Side-chain changes at the interface of a minibinder and a thioesterase domain

A cysteine, set in a β-strand between a phenylalanine and a nearby tyrosine, marks the binding site on the target, a thioesterase domain-containing protein from unclassified Candidatus Aminicenantes. The binder is a 75-residue miniprotein. All structures and rankings here come from computation, and none from measurement.

Target sequence: MGTPVETEERVRYSETDQMGVAHNKSYLEWFEIGRTEFCRRKGIPYREIEAQGFYLVVVEAFCKYRKPLRYDQAFIIRVTLRDATSKKVVFDYEILTREDRSLVASGYTVHIATNARGEVSPLPAPVLDKISAE

Starting binder sequence: MTEVERADELFDALARNPHGFEVLVEVLPDGADEWESAPFPLERFPEAFDEHFERARREYPGGFEIRAYVRPIQR

A model of the two together, with the target as the first chain:
Amino acid sequence: MGTPVETEERVRYSETDQMGVAHNKSYLEWFEIGRTEFCRRKGIPYREIEAQGFYLVVVEAFCKYRKPLRYDQAFIIRVTLRDATSKKVVFDYEILTREDRSLVASGYTVHIATNARGEVSPLPAPVLDKISAE
Amino acid sequence: MTEVERADELFDALARNPHGFEVLVEVLPDGADEWESAPFPLERFPEAFDEHFERARREYPGGFEIRAYVRPIQR
């Protein structure tokens, strides 16, 4: 329930099909960009979490698709922390047009904290505190 | 039992026998009342999600929901 983190992007040519419409893979990649930036702004970038031997493994993904984005269209990735415990982190996402902030897509990802062997490994309190920070 | 202990058992089981788990991919077109669901081997996550998303984007350009999650195989 911390403050949302917003990242501005543009649809790249490599992210579109022959009709100029953004691919589905771009939406999951945009979610990843957003949550990575979320953690960075909280002072706990993903690489620091992983350097401590912890991994946030995606076990569920959801997207509500409303309308397309096209090549060179500016958009905002808005990320909110829905829930965080020592072993589970849930991010919410909104993809908004830059021009009028109309909702293009929304969704969430559910992550489980693991060690490098894939075993559930509760996040240390300092890491969890930073992820949950305002 | 604590939340950590239950999650440990689930993901330990997944790590030791991934063939006992599957990913369920589901699509709900706007206005539909039932999900279109299909299970896939765990190793197909996220490719199965991506393939179904792209198909839904073409078939339901007016909107849809899609989700994928890991679960024990249903028998």
């Amino acid at each position: 329930m911390g403050t949302p983190v917003e990242t501005e992007e543009r649809v790249r040519y490599s992210e579109t099909d022959q009709m100029g419409v953004a691919h589905n893979k771009s939406y999951l990649e945009w979610f990843e960009i957003g949550r990575t930036e979320f953690c960075r702004r909280k002072g706990i970038p993903y690489r620091e979490i992983e350097a401590q031997g912890f991994y946030l493994v995606v076990v569920e993904a959801f997207c509500k698709y409303r309308k397309p984005l096209r090549y060179d269209q500016a958009f905002i990735i808005r990320v909110t922390l829905r829930d965080a415990t020592s072993k589970k982190v849930v991010f919410d996402y909104e993809i908004l047009t830059r021009e009028d902030r109309s909702l293009v897509a929304s969704g969430y990802t559910v992550h489980i904290a693991t060690n490098a062997r894939g075993e559930v490994s509760p996040l240390p309190a300092p890491v969890l505190d930073k992820i949950s920070a305002e | 039992m604590t939340e950590v202990e239950r999650a440990d058992e689930l993901f330990d089981a997944l790590a030791r026998n991934p063939h006992g788990f599957e990913v369920l991919v589901e699509v709900l077109p706007d206005g539909a009342d039932e999900w279109e669901s299909a299970p896939f081997p765990l190793e197909r996550f996220p490719e199965a999600f991506d393939e179904h998303f792209e198909r839904a984007r073409r078939e339901y350009p007016g909107g849809f929901e899609i989700r994928a999650y890991v679960r024990p195989i249903q028998r």

In the starting model, the binder's third strand pairs with that target strand: Phe64, Ile66, Ala68 and Val70 form backbone hydrogen bonds with target Tyr65, Cys63, Ala61 and Val59, respectively. The binder's second helix lays Phe45, Phe49 and Phe53 alongside, and its first helix reaches target Lys87, Ile112 and Val120. Each mutant is made from and compared with the parent, the best design so far. Residues belong to the binder unless assigned to the target.

D8W/F11L ranks about level with the starting design. Trp8 keeps the contact of Asp8 with target Val120 and adds target Lys87, while the smaller Leu11 holds target Ile112 and Val120 but no longer reaches target Val59. Gain and loss may offset each other, and neither mutation is kept.

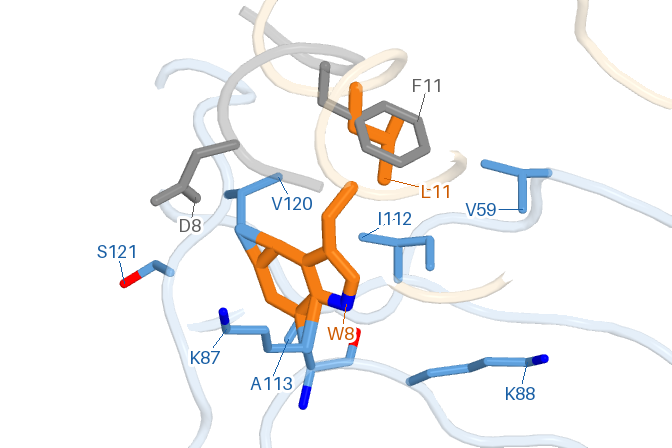
D8W and F11L, with old side chains in gray, new ones in orange, and target residues including Val59, Lys87, Ile112 and Val120 in blue. Each close-up shows one of several predicted models, with close polar atoms joined by dashes; the discussion ignores those that don't recur across predictions.

R57W/G62E/I66F scores far below the parent. Trp57 trades the arginine's salt bridge with target Asp17 for packing against target Asn24 and Tyr27. Phe66 retains the backbone bond to target Cys63 but loses the isoleucine's side-chain contact, and position 62 still only grazes target Arg66. The lost charge pair and strand packing are both plausible causes.

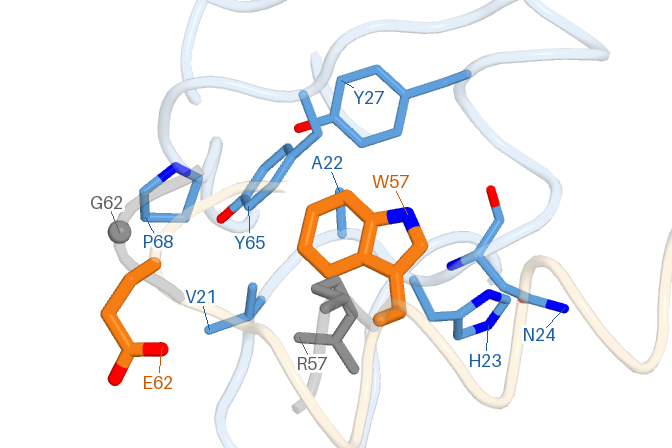
R57W and G62E, shown with target Val21, Asn24, Tyr27 and Tyr65.

F49M/R67W leaves the ranking essentially unchanged. Methionine covers target Leu28 and Ala61 as phenylalanine did. Trp67 stays against target Phe62 and adds hydrogen bonds to target Glu60 and Tyr108, but Phe11 loses target Val59 and Ile112. The new bonds bring no net benefit, and the parent stands.

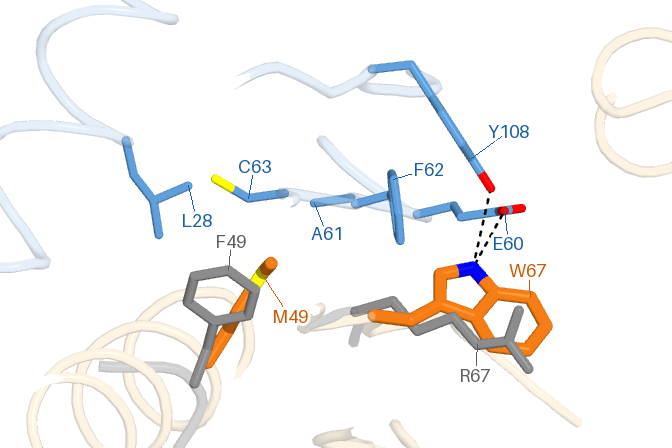
F49M and R67W with target Leu28, Glu60, Ala61, Phe62 and Tyr108.

V4S/F49W comes out far ahead in the prediction. Where Val4 rested on target Lys87, Ser4 hydrogen-bonds to target Asp83 and Lys88. Trp49 keeps target Leu28 and Ala61 and extends to target Phe62 and Cys63. A small hydroxyl seems to suit the charged patch, and a broad indole the nonpolar one, although their contributions cannot be separated. This mutant becomes the parent.

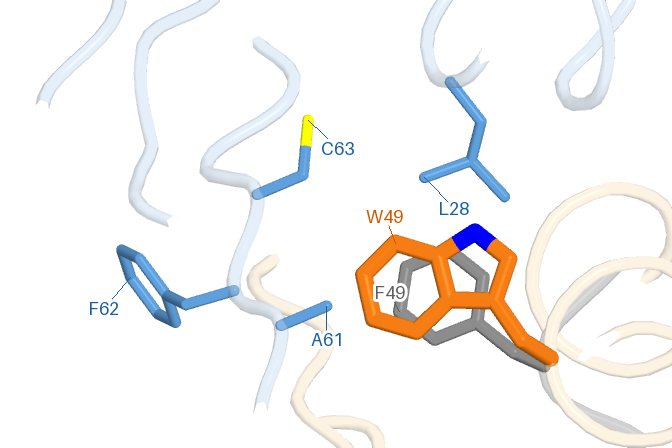
F49W with target Leu28, Ala61, Phe62 and Cys63.

F11Y/G62E scores about the same as the new parent and is set aside. Tyr11 still touches target Lys87 and Val120 but exchanges target Ser121 and Pro122 for Ile112. Glu62, like the glycine, hardly meets target Arg66, so the opposite charges yield no salt bridge.

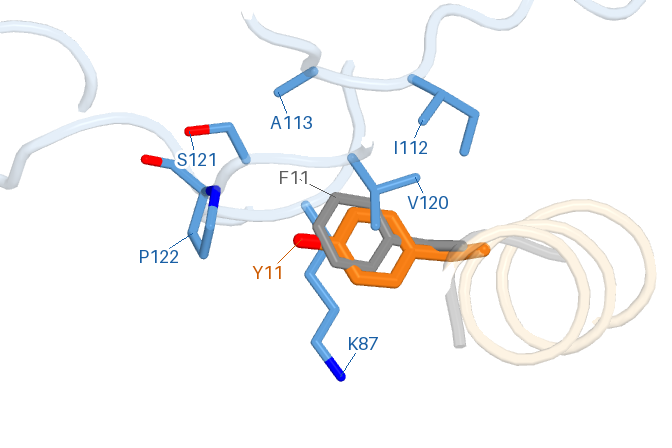
F11Y with target Lys87, Ile112, Val120, Ser121 and Pro122.

F53M/Y69L ranks much lower. Met53 keeps target Asn24 and Tyr65 and gains Tyr27, but gives up target Cys63. Leu69 lies against target Glu60 as the tyrosine did, while Glu3 loses its bonds to target Arg82 and Tyr108. A flexible methionine may fill the space at position 53 less well than a flat ring.

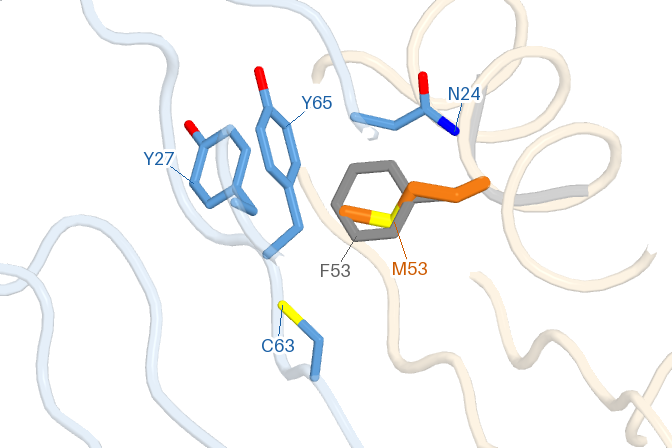
F53M among target Asn24, Tyr27, Cys63 and Tyr65.

E3P/R57L comes out behind the parent. Pro3 remains against target Tyr108 and removes a close like charge beside target Glu60, but gives up the glutamate's bonds to target Arg82 and Tyr108. Leu57 keeps target Tyr65 yet cannot form the salt bridge with target Asp17. Either loss of polar contacts could contribute.

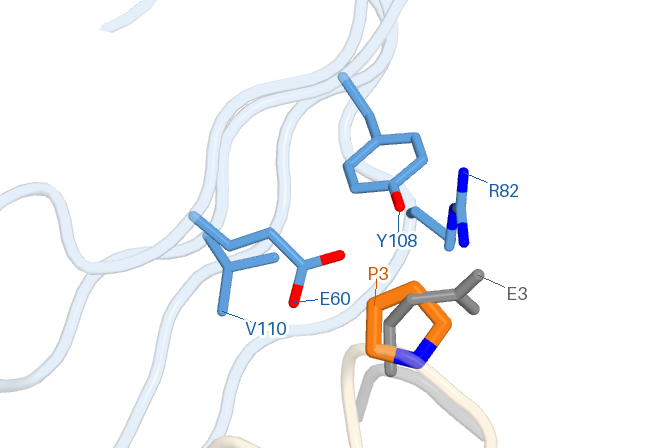
E3P with target Glu60, Arg82, Tyr108 and Val110.

With I66Y/Y69R, the design scores far below the parent. Ile66 had lain against target Cys63 and Tyr69 against target Glu60, but the mutant cannot be placed reliably on the target, so its contacts are unknown. Tyrosine may be too bulky for position 66, as phenylalanine may have been.

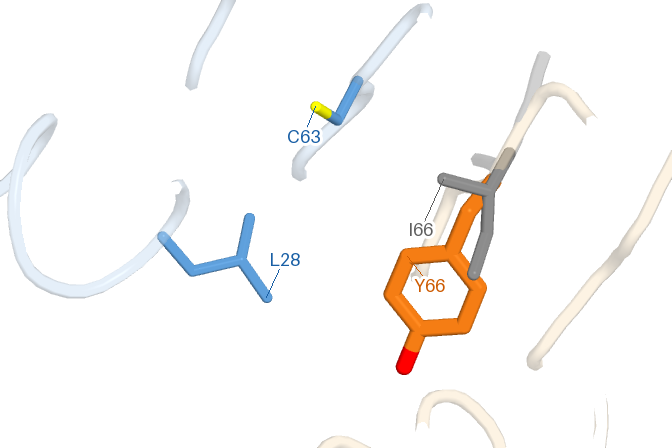
I66Y with target Leu28 and Cys63.

E3P/F11Y/L14M ranks higher and becomes the parent. Pro3 again keeps only its packing against target Tyr108, Tyr11 again moves from target Ser121 and Pro122 to Ile112, and Met14 takes over the leucine's contact with target Val120. Phe45 also gains target Val58. Relief of repulsion near target Glu60 and a better-seated first helix are possible reasons, but no mutation is tested alone. The presence of E3P here casts suspicion on R57L in the earlier decline.

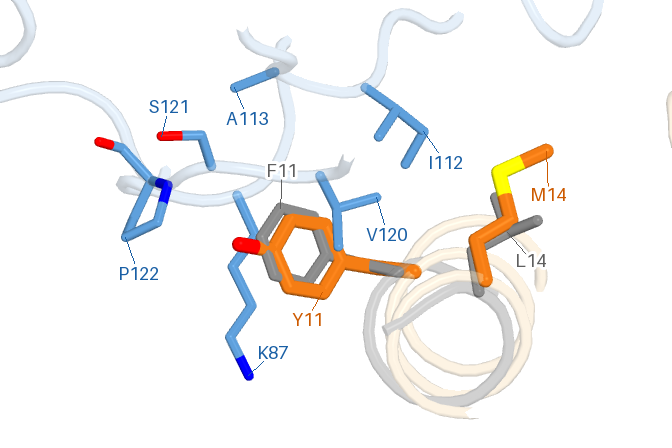
F11Y and L14M with target Lys87, Ile112, Val120 and Pro122.

E65W/I66L scores below this parent. Trp65 still lies across target Phe62 and Lys64, but the salt bridges from both Glu65 and Asp30 to that lysine disappear. Leu66 keeps its backbone bond to target Cys63 without the side-chain contact. The β-branched isoleucine, a good strand former, may fit here in a way its isomer does not.

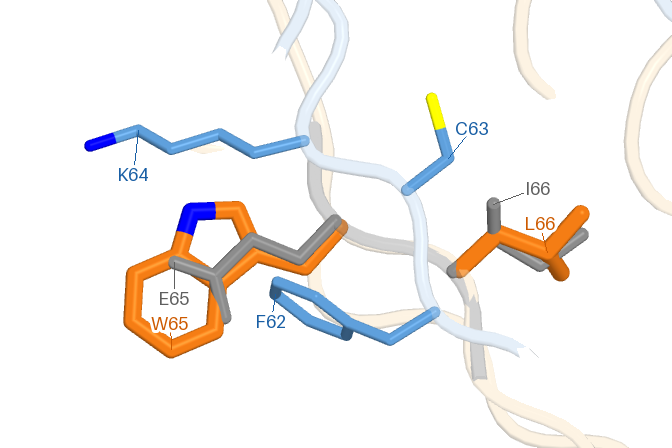
E65W and I66L beside target Phe62, Cys63 and Lys64.

A7E/F64N falls far behind in the prediction. Glu7 adds a salt bridge to target Lys88, whereas Asn64 keeps only the backbone bond to target Tyr65, losing the ring's packing. The binder shifts: Pro3 leaves target Tyr108, and Ser4 loses its hydrogen bond to target Asp83 and its backbone bond to target Lys88. The new charge pair apparently cannot compensate.

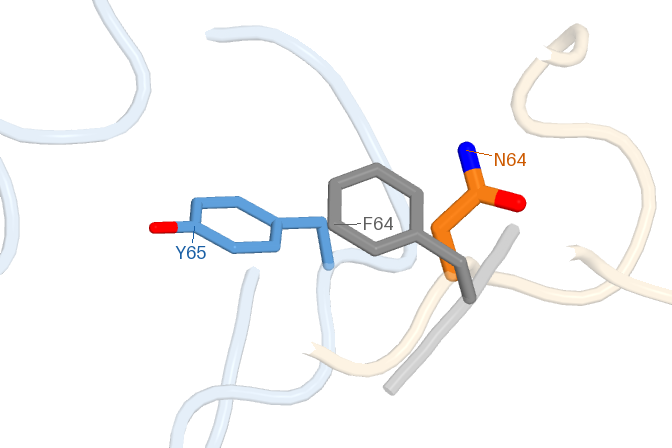
F64N beside target Tyr65.

A7T/F64P/E65K ranks far lower than the parent. Thr7 reaches beyond target Lys88 to Val110 and Ile112, and Pro64 preserves the contacts with target Tyr65. Lys65, however, replaces a salt bridge to target Lys64 with a like charge, and the same Pro3 and Ser4 contacts vanish. Charge reversal, proline in a strand and crowding at position 7 are all candidate causes.

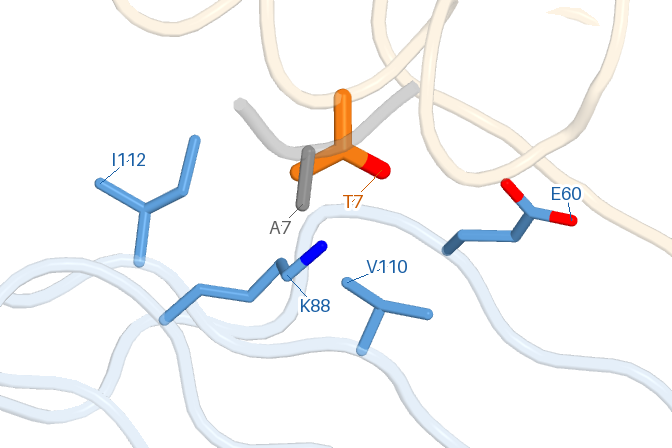
A7T with target Glu60, Lys88, Val110 and Ile112.

For A7M/L10A, the prediction puts the mutant far behind. Ala7 had touched target Lys88 and Leu10 target Val59, but neither replacement makes a lasting contact, and those Pro3 and Ser4 interactions are lost again. Moving bulk from position 10 to position 7 probably unseats the first helix.

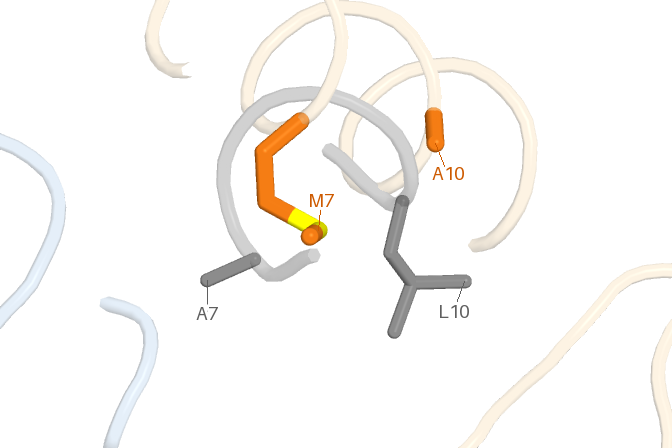
A7M and L10A, with the old binder laid onto the new pose and no target residue near enough to draw.

A15I/E54L/R67M scores on a par with the parent and is not carried forward. Ile15 and Met67 turn glancing approaches into packing on target Val120 and Glu60, respectively. Leu54 removes a like charge near target Asp17 and meets target His23, but forfeits a hydrogen bond to the backbone of target Asn24. Asp12 also loses its salt bridge with target Lys87, so added packing may just balance lost polar contacts.

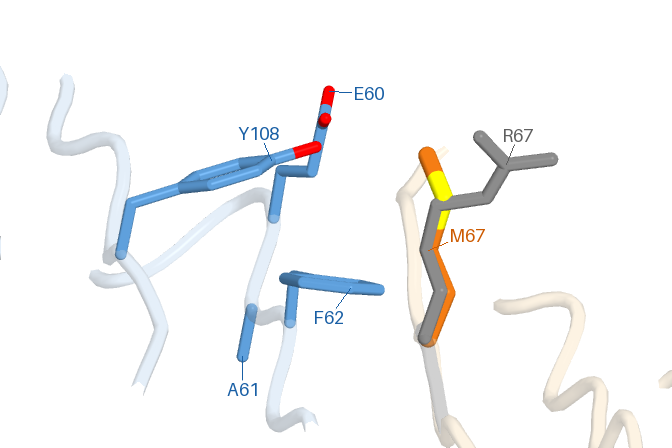
R67M with target Glu60, Ala61, Phe62 and Tyr108.

D8W/F45W/E65V comes out far behind. Trp8 reaches target Lys87, Val120 and Pro122 at the cost of a salt bridge with target Lys88, and Val65 gives up the one with target Lys64. Trp45 keeps target Val58 but exchanges target Val59 and Glu60 for Ala61. Pro3 and Ser4 lose contacts as before. D8W was tolerated alongside F11L in the starting design, where Asp8 had no salt bridge to lose.

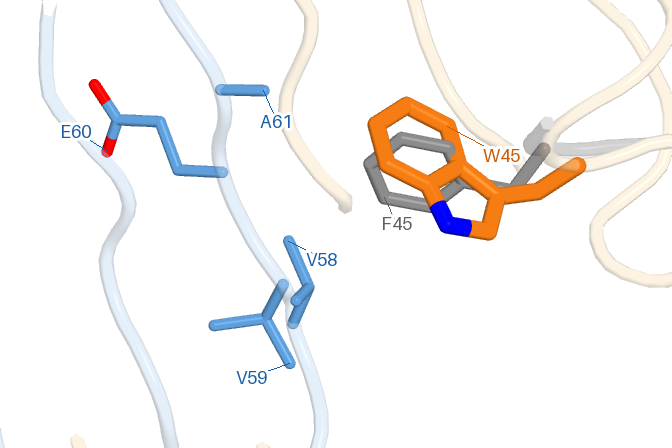
F45W with target Val58, Val59, Glu60 and Ala61.

G62R/E65Q/A68R scores much below the parent. Arg62 remains at the fringe of target Arg66, Gln65 keeps its packing but loses the salt bridge to target Lys64, and Arg68 keeps the backbone bond to target Ala61. These modest contact changes do not explain so large a drop, although a long, charged side chain may be hard to house at position 68.

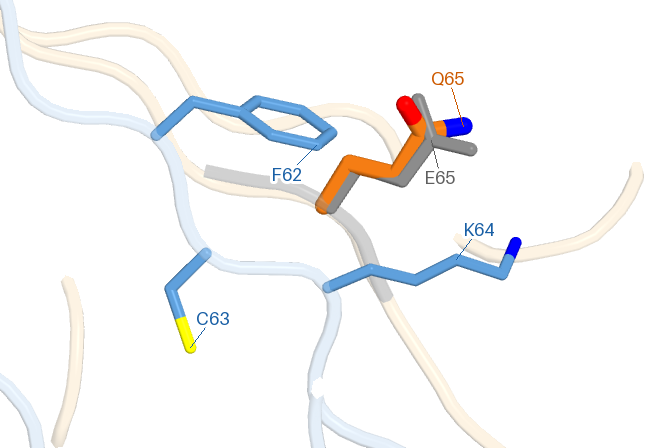
E65Q beside target Phe62, Cys63 and Lys64.

F45R/F53T ranks lower. Arg45 hydrogen-bonds to the backbone of target Val58 in place of the ring's packing across target Val58, Val59 and Glu60. Thr53 reaches only target Asn24, letting go of target Tyr27, Cys63 and Tyr65. Polar side chains appear to be poor substitutes for this pair of rings.

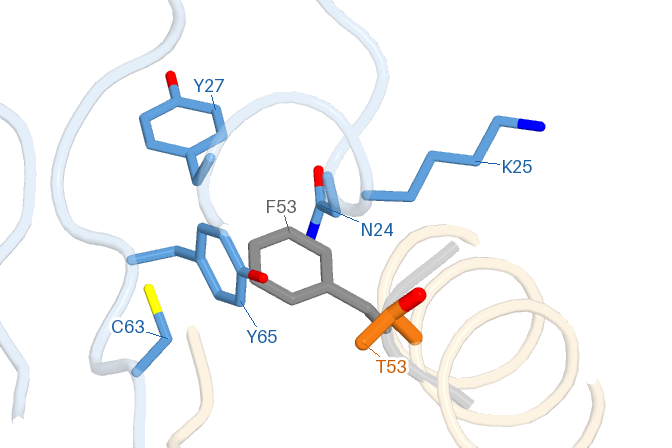
F53T with target Asn24, Tyr27, Cys63 and Tyr65.

F45V/W49L puts the design far behind in the prediction. Val45 has no persistent contact with the target, and Leu49 retains target Leu28 while losing target Ala61, Phe62 and Cys63. Both replacements are hydrophobic, which suggests that the second helix also needs side chains long enough to reach the target strand.

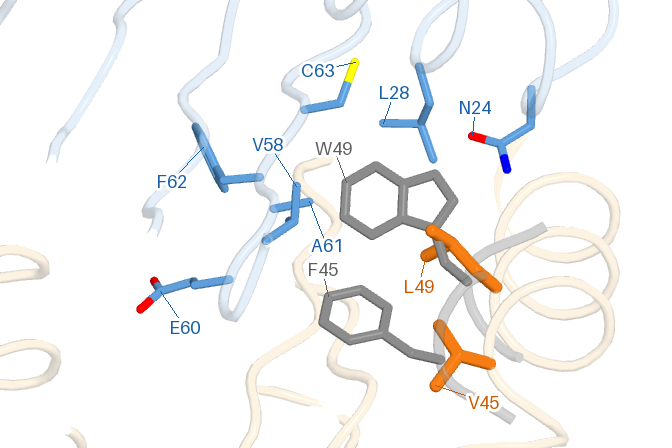
F45V and W49L with target Leu28, Val58, Ala61, Phe62 and Cys63.

L10I/A68W scores far below the parent. Ile10 touches target Val59 as leucine did. Trp68 keeps its backbone bond and adds packing along target Val58 to Ala61, but Phe45 loses target Val58 and Trp49 loses target Ala61. The new indole seems to compete for space that the second helix already fills.

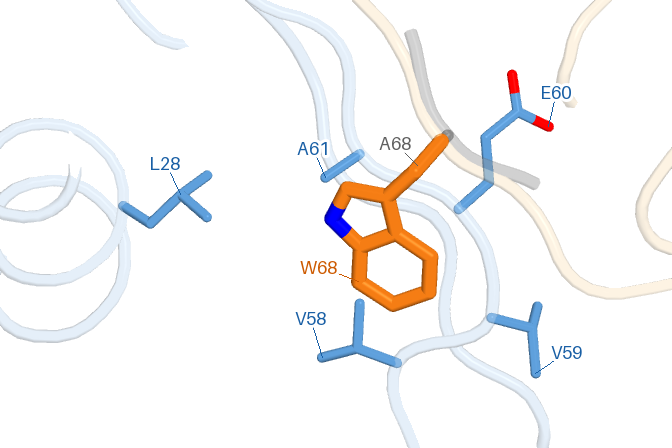
A68W with target Leu28, Val58, Val59, Glu60 and Ala61.

The best design overall is therefore E3P/V4S/F11Y/L14M/F49W. It ranks far higher than the starting design, and its interface is predicted with confidence.

Final binder sequence: MTPSERADELYDAMARNPHGFEVLVEVLPDGADEWESAPFPLERFPEAWDEHFERARREYPGGFEIRAYVRPIQR

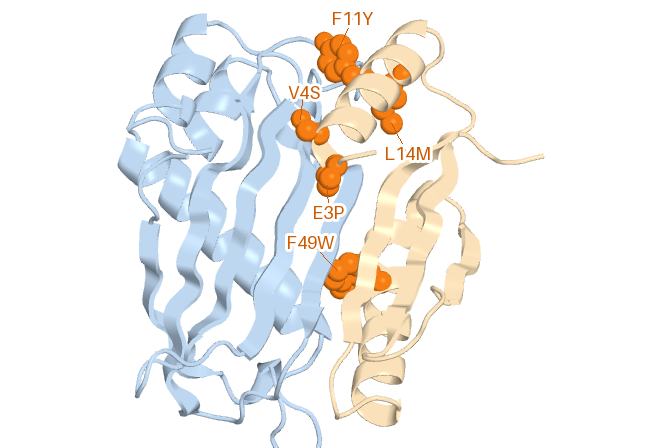
The whole final complex, with the target in pale blue, the binder in pale orange and side chains that differ from the start as orange spheres.

Because the mutations come in groups, preferences at single positions remain inferences. The predictions favor a binder strand paired with target Val59 to Tyr65, carrying Phe64 against target Tyr65, an acidic Glu65 beside target Lys64, Ile66 on target Cys63 and a small Ala68. Every mutant altering one of these positions ranks lower, even when the backbone bonds survive. On the second helix, the predictions favor large aromatic side chains, Phe45, Trp49 and Phe53, followed by Arg57 to pair with target Asp17.

On the first helix, they favor a small polar Ser4 at target Asp83 and Lys88, a compact Ala7, an acidic Asp8, and packing from Leu10, Tyr11 and Met14 over target Val59, Ile112 and Val120. Positions 11, 15, 54 and 67 appear more tolerant. The changes to avoid are added bulk at positions 7, 66 and 68, smaller or polar replacements for the second helix's rings, and loss of the charges that face target Asp17 and Lys64.